Student: A phenylalanine on a helix of heme oxygenase, from an unclassified Rhizobium, touches both a loop and a helix of our 69-residue minibinder.

The target is: MFGSISSYEKYLTATLASRVELEAILEASQIDALVPNWTRRKIVPQLLEDVRDLGGNNVMSPAVVNASVSMPAILGTLYVVEGSGLGAGILINRAAKLGLSGSLGARHLAQQVYNLRSWRTILNIIETTWIDDEDCCNQAAIAAFGVFESNYRRLFGNAG

The starting binder is: MNAEDFLAFIIGAGSASSNKELIKRIRRALKEFPVSKEDKKEIFKELKEIYPDLKEEIDELEKEFLGDD

Modelled complex:
């Protein structure tokens, strides 16, 4: 994994596209009222800097989010967004073999490693926030995973 | 799909999952993407290094996809 800068650039592009969409959904729903220090937890700013480090331009479709989502959908989306960082400690070590770090090309990974210090706090928010629609929460989580899968399939599945 | 790109897909798309959900995602991806036998061997080797707590589940998955070929 991350055997070349080209492979890392595909990963970075797919991750950026996914996080732009999902963080926009959460921010349109005022996630900062639910999650303390959300501004310090989000990683889109770090991903943009990482793209610049690799000499790329930030050419991506803007996320279009016109309305807030329900609390169940927020929780399902948040679970996937925050949980996607659980492998960051492994990924940052693999990026280091390419000469990348939390100060060059892998800032988002360093941020995700730091965010894991409070992963239990995120789980507690999700587990203790009352919702009346578990189905909606599950569907939102499935949809959020689908955003990641769609972007990764687009960047890696068409490599042929 | 080569092993490098497959692993990036799995790690990038699905680290949030419970152990069972992660195994389901790996299985689904192995069925969906054309991956050579040699790349599958590398994938399973790397997955056991990345997820040592899932070694038994990954071994079972390896038998499913490589033990028949």
């Amino acid at each position: 994994m991350f055997g070349s800068i080209s492979s890392y650039e595909k990963y970075l592009t797919a991750t950026l596209a996914s996080r732009v969409e999902l963080e926009a959904i959460l921010e349109a729903s005022q996630i900062d009222a639910l999650v303390p220090n959300w501004t310090r937890r989000k990683i889109v700013p770090q991903l943009l800097e990482d793209v610049r480090d690799l000499g790329g331009n930030n050419v991506m479709s803007p996320a279009v989010v016109n309305a807030s989502v329900s609390m169940p959908a927020i929780l399902g989306t948040l679970y996937v967004v925050e949980g996607s960082g659980l492998g960051a400690g492994i990924l940052i070590n693999r990026a280091a073999k390419l000469g990348l770090s939390g100060s060059l090309g892998a800032r988002h990974l360093a941020q995700q490693v730091y965010n894991l210090r409070s992963w239990r706090t995120i789980l507690n928010i999700i587990e203790t926030t009352w919702i009346d629609d578990e189905d909606c929460c599950n569907q939102a989580a499935i949809a959020a995973f689908g955003v990641f899968e769609s972007n990764y399939r687009r960047l890696f599945g068409n490599a042929g | 799909m080569n092993a490098e790109d497959f692993l990036a897909f799995i790690i990038g798309a699905g680290s949030a999952s419970s152990n069972k959900e992660l195994i389901k995602r790996i299985r689904r991806a192995l069925k969906e993407f054309p991956v050579s036998k040699e790349d599958k061997k590398e994938i399973f080797k790397e997955l056991k290094e990345i997820y040592p707590d899932l070694k038994e589940e990954i071994d079972e998955l390896e038998k499913e996809f490589l033990g028949d070929d």

Tutor: That is the target's Phe145. Every structure and outcome here is computed, with no experiment behind it. Each candidate is compared with the reference, the best design so far.

Student: In the model, does S15K tighten or loosen the complex?

Tutor: It loosens it. Binder Ser15, in helix 1, grazes the target's Gly83, Ser84, Leu86 and Gly87. Lysine leaves no reliable pose, perhaps because a long, charged side chain cannot fit there.

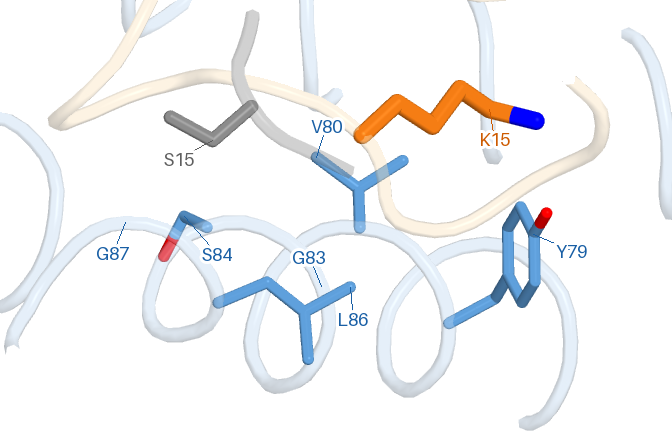
S15K near target Gly83, Ser84 and Leu86, with the old side chain gray, the new one orange and target residues blue. Throughout, dashed lines are the polar contacts of just the one model drawn; some don't hold up in repeat predictions, and the text doesn't count them.

Student: How would you classify F9Y?

Tutor: As strongly affinity-enhancing in the prediction, so it becomes the reference. This helix 1 ring keeps the target's Glu149 and Tyr152 and adds Phe148. Binder Ile11 gains target Gly87 and Ile90, though Glu4 loses target Ser7. The gain may reflect the helix reseating more than the hydroxyl itself.

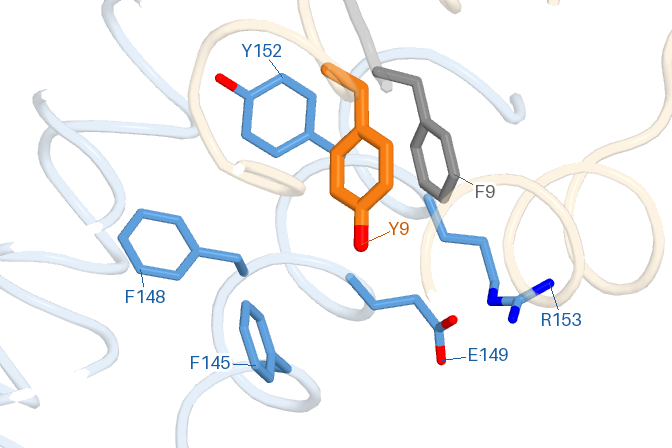
F9Y beside target Phe148, Glu149 and Tyr152.

Student: Is the binder worse after E21M?

Tutor: No, it is predicted to bind about the same, and the reference stays. In helix 2, Glu21 only brushes the target's Tyr79 and Phe145, and methionine brushes just Tyr79.

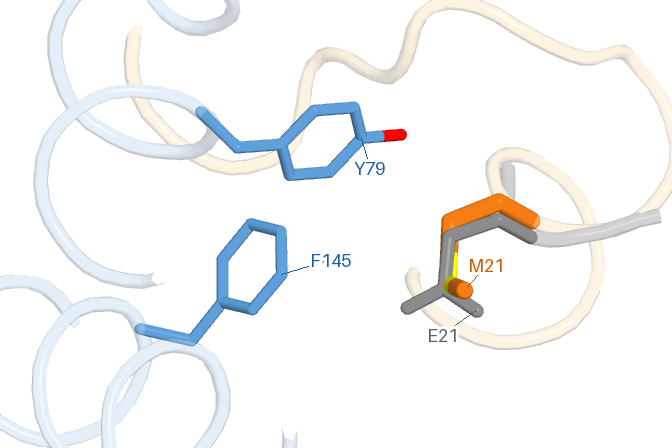
E21M near target Tyr79 and Phe145.

Student: Is D5E stronger or weaker?

Tutor: Neither, its modelled binding is on par, so Asp5 remains. This helix 1 acid trades a hydrogen bond to target Ser7 for a salt bridge with Lys10, still resting on Phe156. The exchange seems even.

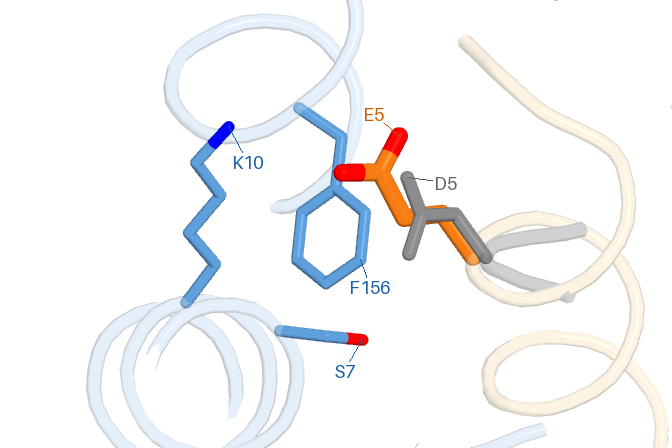
D5E with target Ser7, Lys10 and Phe156.

Student: Is A8V favourable or unfavourable?

Tutor: Favourable in the model, and it is kept. Ala8 in helix 1 touches the target's Phe2, while valine also reaches its Met1, Tyr11 and Leu91. The branched side chain probably fills a hydrophobic hollow.

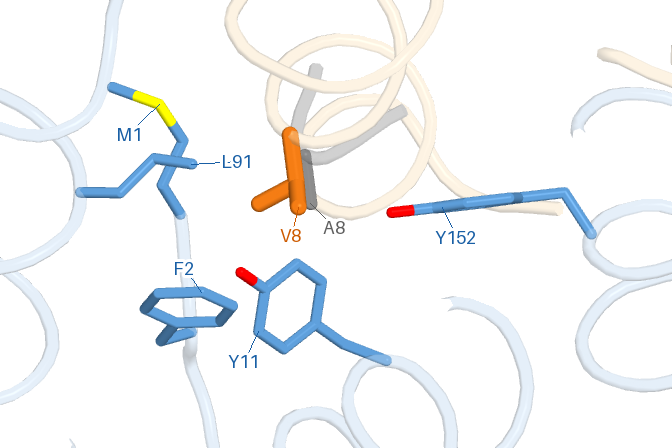
A8V among target Met1, Phe2, Tyr11 and Leu91.

Student: Does S17F+E32N+D68N bind more tightly?

Tutor: Yes, by prediction, and this candidate becomes the reference. Loop residue Ser17 touches target Trp119, whereas phenylalanine also spreads over Tyr79, Glu82, Gly83, Leu86 and Leu123. In helix 2, Asn32 gives up a salt bridge with target Arg153 but replaces a like-charge approach to Glu149 with a hydrogen bond. Position 68 has no lasting contact either way. Added burial and reduced repulsion could both contribute.

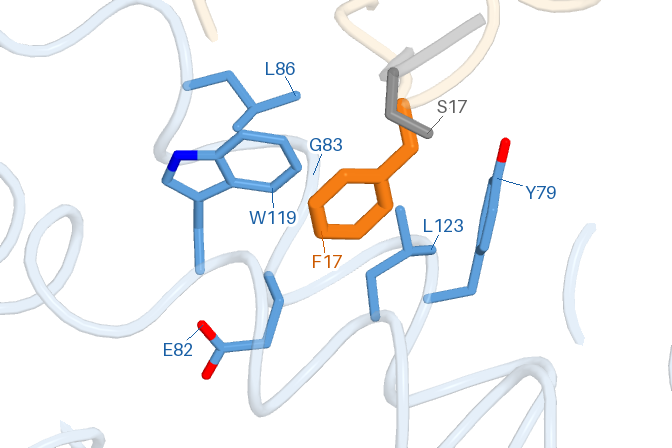
S17F with target Tyr79, Leu86, Trp119 and Leu123.

Student: What does E4R+F17E+F33Y do to the complex?

Tutor: It loosens the modelled complex greatly, leaving no dependable pose. In the reference, Glu4 hydrogen-bonds to the target's Gly3 backbone, and loop residue Phe33 lies on its Glu149, Tyr152 and Arg153. Putting a charge on Phe17's largely hydrophobic patch is a plausible cause, but it isn't isolated.

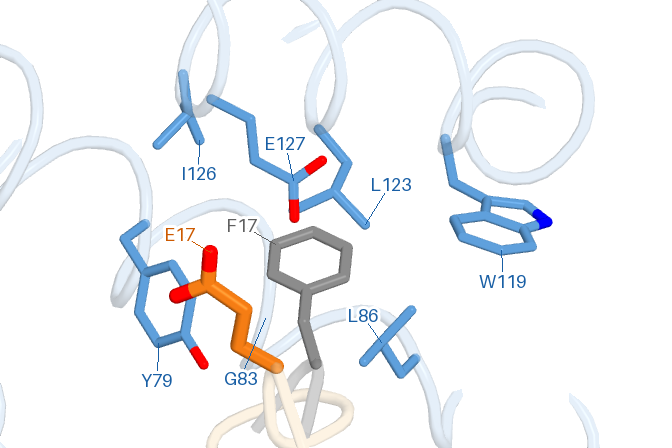
F17E laid onto the earlier pose, near target Tyr79, Leu86 and Trp119.

Student: How does D5N+A13K+S15L+N32D classify?

Tutor: As sharply affinity-reducing in the prediction, with no credible placement. Binder Ala13, in helix 1, sits against target Phe148 and Tyr152, so lysine there could crowd the interface, as could Leu15. Asp32 would restore an acid beside target Glu149, while Asn5 removes a charge near Phe156. The blame can't be apportioned.

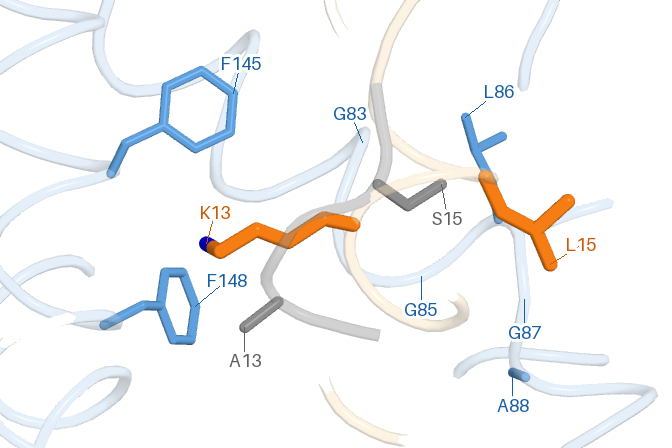
A13K and S15L laid onto the earlier pose, near target Gly83, Leu86, Phe145 and Phe148.

Student: Does G14V make a worse binder?

Tutor: No, computed binding is about the same, so Gly14 stays. Valine gives this helix 1 position a new contact with target Phe145, but binder Val8 loses target Leu91, which may offset it.

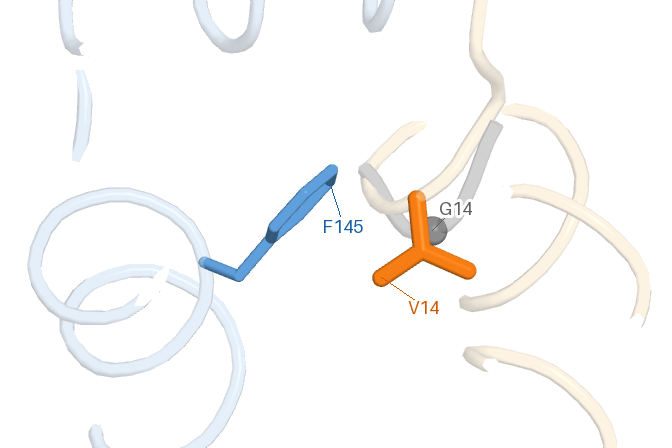
G14V beside target Phe145.

Student: Is Y9F+G12D+A16G+R25M stronger or weaker?

Tutor: Stronger in the model, and all are carried forward. Gly12 in helix 1 hardly meets the target. Aspartate there hydrogen-bonds to the target's Thr15, Ser84 and Tyr152, forms a salt bridge with Arg19, and nestles against Tyr11 and Phe148. Such partners can compensate for burying a charge.

Phe9 keeps the tyrosine's contacts and adds target Phe145, so the hydroxyl looks dispensable here. Loop residue Gly16 makes backbone hydrogen bonds to target Tyr79 and Gly83, which alanine only skimmed. Met25 in helix 2 rests on Phe145, as arginine did. Asp12 is the conspicuous change, but its share is unknown.

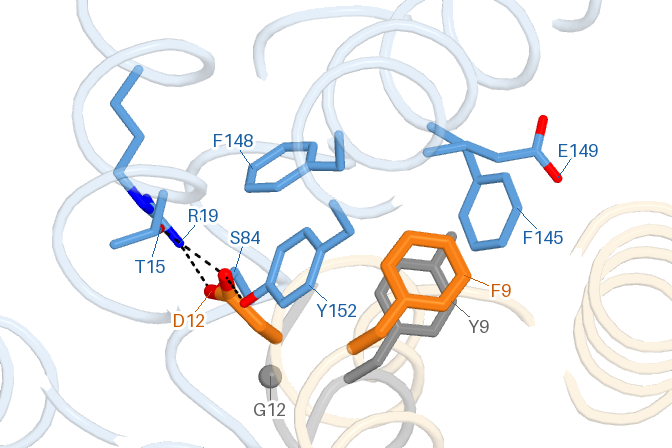
G12D and Y9F with target Thr15, Arg19, Ser84, Phe145 and Tyr152.

Student: Is F9Y+I10A+F17L+N32F favourable?

Tutor: It is predicted to be very unfavourable, with no settled pose. Leu17 removes a ring now modelled against target Val80, Ala141 and Phe145, and Phe32 cannot keep the side-chain hydrogen bond to Glu149. Binder Ile10 has no regular target contact. Tyr9 helped earlier, so either its setting has changed or the other mutations are responsible.

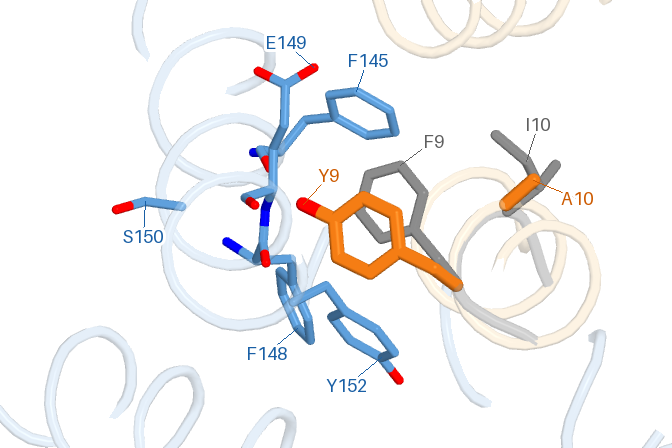
F9Y and I10A laid onto the earlier pose, near target Phe145, Phe148 and Tyr152.

Student: Does P34W bind more tightly?

Tutor: No, just as tightly in the model, and proline is retained. Pro34, in a loop, touches target Gly157, while tryptophan finds no consistent partner. That edge contact seems to matter little.

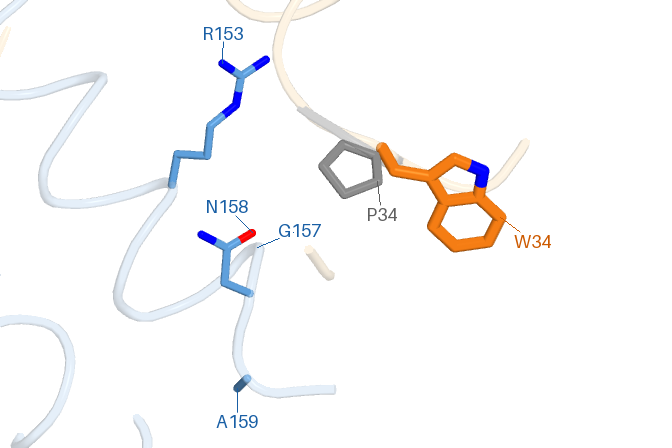
P34W near target Arg153 and Gly157.

Student: Does L7M+F9D+D12M+S15L tighten or loosen things?

Tutor: It loosens the predicted complex severely, and the pose becomes uncertain. Asp9 replaces a ring with an acid beside target Glu149, and Met12 cannot reproduce aspartate's polar network. Leu15 adds bulk by target Leu86, while Met7 alters a residue touching the target's Met1. Several of these could hurt.

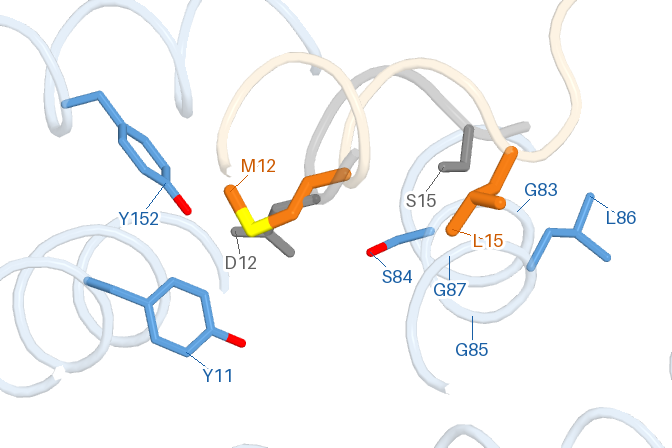
D12M and S15L laid onto the earlier pose, near target Tyr11, Ser84, Leu86 and Tyr152.

Student: Where does A13E+S15L+F33A fall?

Tutor: It is computed to be heavily affinity-reducing, without a trustworthy pose. Glu13 would press a charge against target Phe145 and Phe148, and Ala33 removes the ring lying on Tyr152 and Arg153. Every candidate with Leu15 so far fares badly, though it always comes with other mutations.

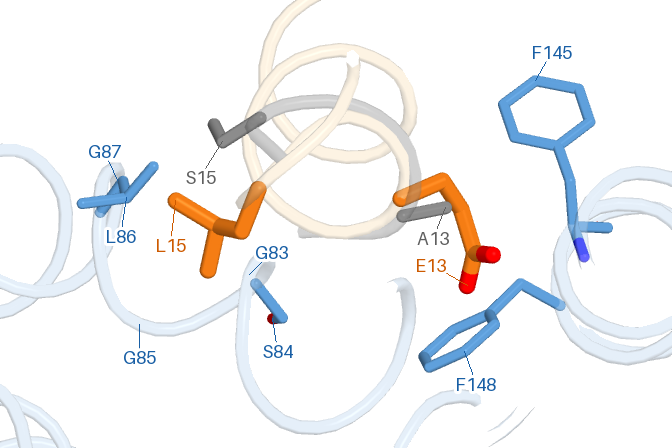
S15L and A13E laid onto the earlier pose, near target Leu86, Phe145 and Phe148.

Student: Is the binder worse with E4D?

Tutor: No, predicted binding is similar, and Glu4 stays. The shorter helix 1 acid moves its hydrogen bond from the target's Gly3 backbone to that of Met1. Binder Asp12 also loses its salt bridge with target Arg19, at no evident net cost.

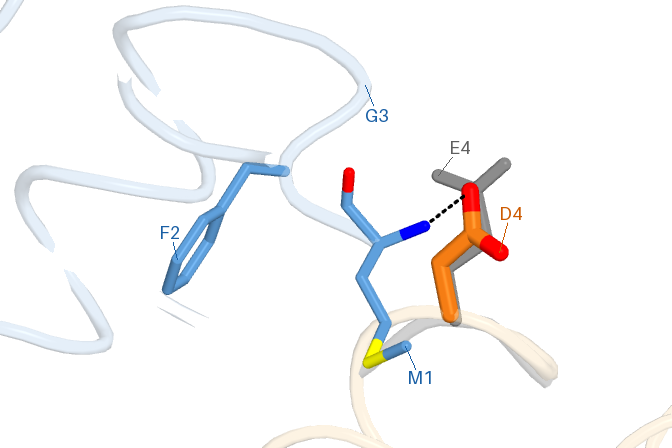
E4D beside target Met1, Phe2 and Gly3.

Student: Is V35I stronger or weaker?

Tutor: Neither, it is level in the model and isn't adopted. Neither side chain at this loop position holds onto the target. Binder Asp5 gains a hydrogen bond to target Ser7, to no apparent benefit.

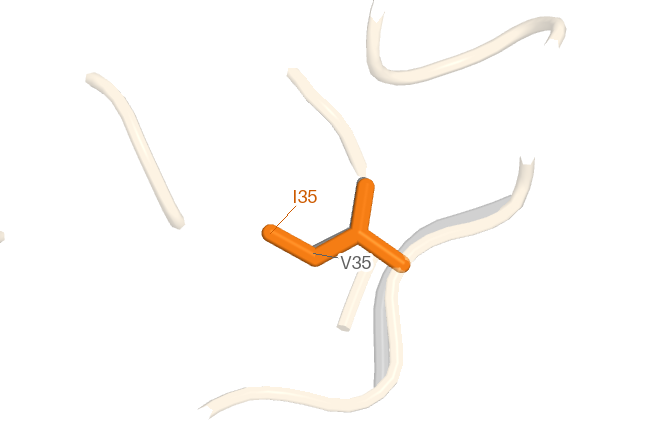
V35I, with no target residue close enough to draw.

Student: Which design is best overall?

Tutor: The one carrying A8V+G12D+A16G+S17F+R25M+E32N+D68N, with position 9 back at phenylalanine. It has a confident modelled interface and is predicted to bind far better than the start.

Its sequence is: MNAEDFLVFIIDAGSGFSNKELIKMIRRALKNFPVSKEDKKEIFKELKEIYPDLKEEIDELEKEFLGND

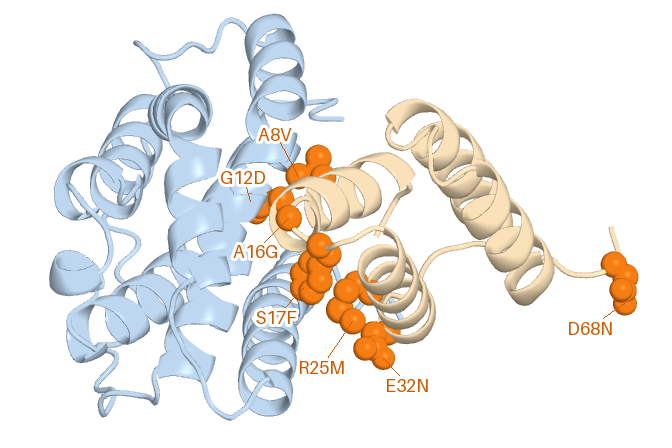
The final complex, target pale blue and binder pale orange, with side chains that differ from the start as orange spheres.

Student: So what does this target want from a binder?

Tutor: The predictions favor a closely seated helix 1. It carries valine at 8 for the target's Phe2, Tyr11 and Leu91, an aromatic ring at 9 against Phe148 and Tyr152, and isoleucine at 11 on Leu91. Aspartate at 12 suits the polar pocket of target Thr15, Arg19 and Ser84.

Beyond that helix, the best design has Gly16 bonding to the target's backbone, Phe17 and Met25 on Phe145, and neutral Asn32 and aromatic Phe33 by Glu149. Support for most of these comes from grouped mutations or unchanged contacts, while the substitutions tried alone at 4, 5, 14, 21, 34 and 35 make little difference.

The models argue for keeping position 15 small. More tentatively, they argue against charged bulk at 13, acids at 9 or 17, and removing Asp12 or the rings at 17 and 33.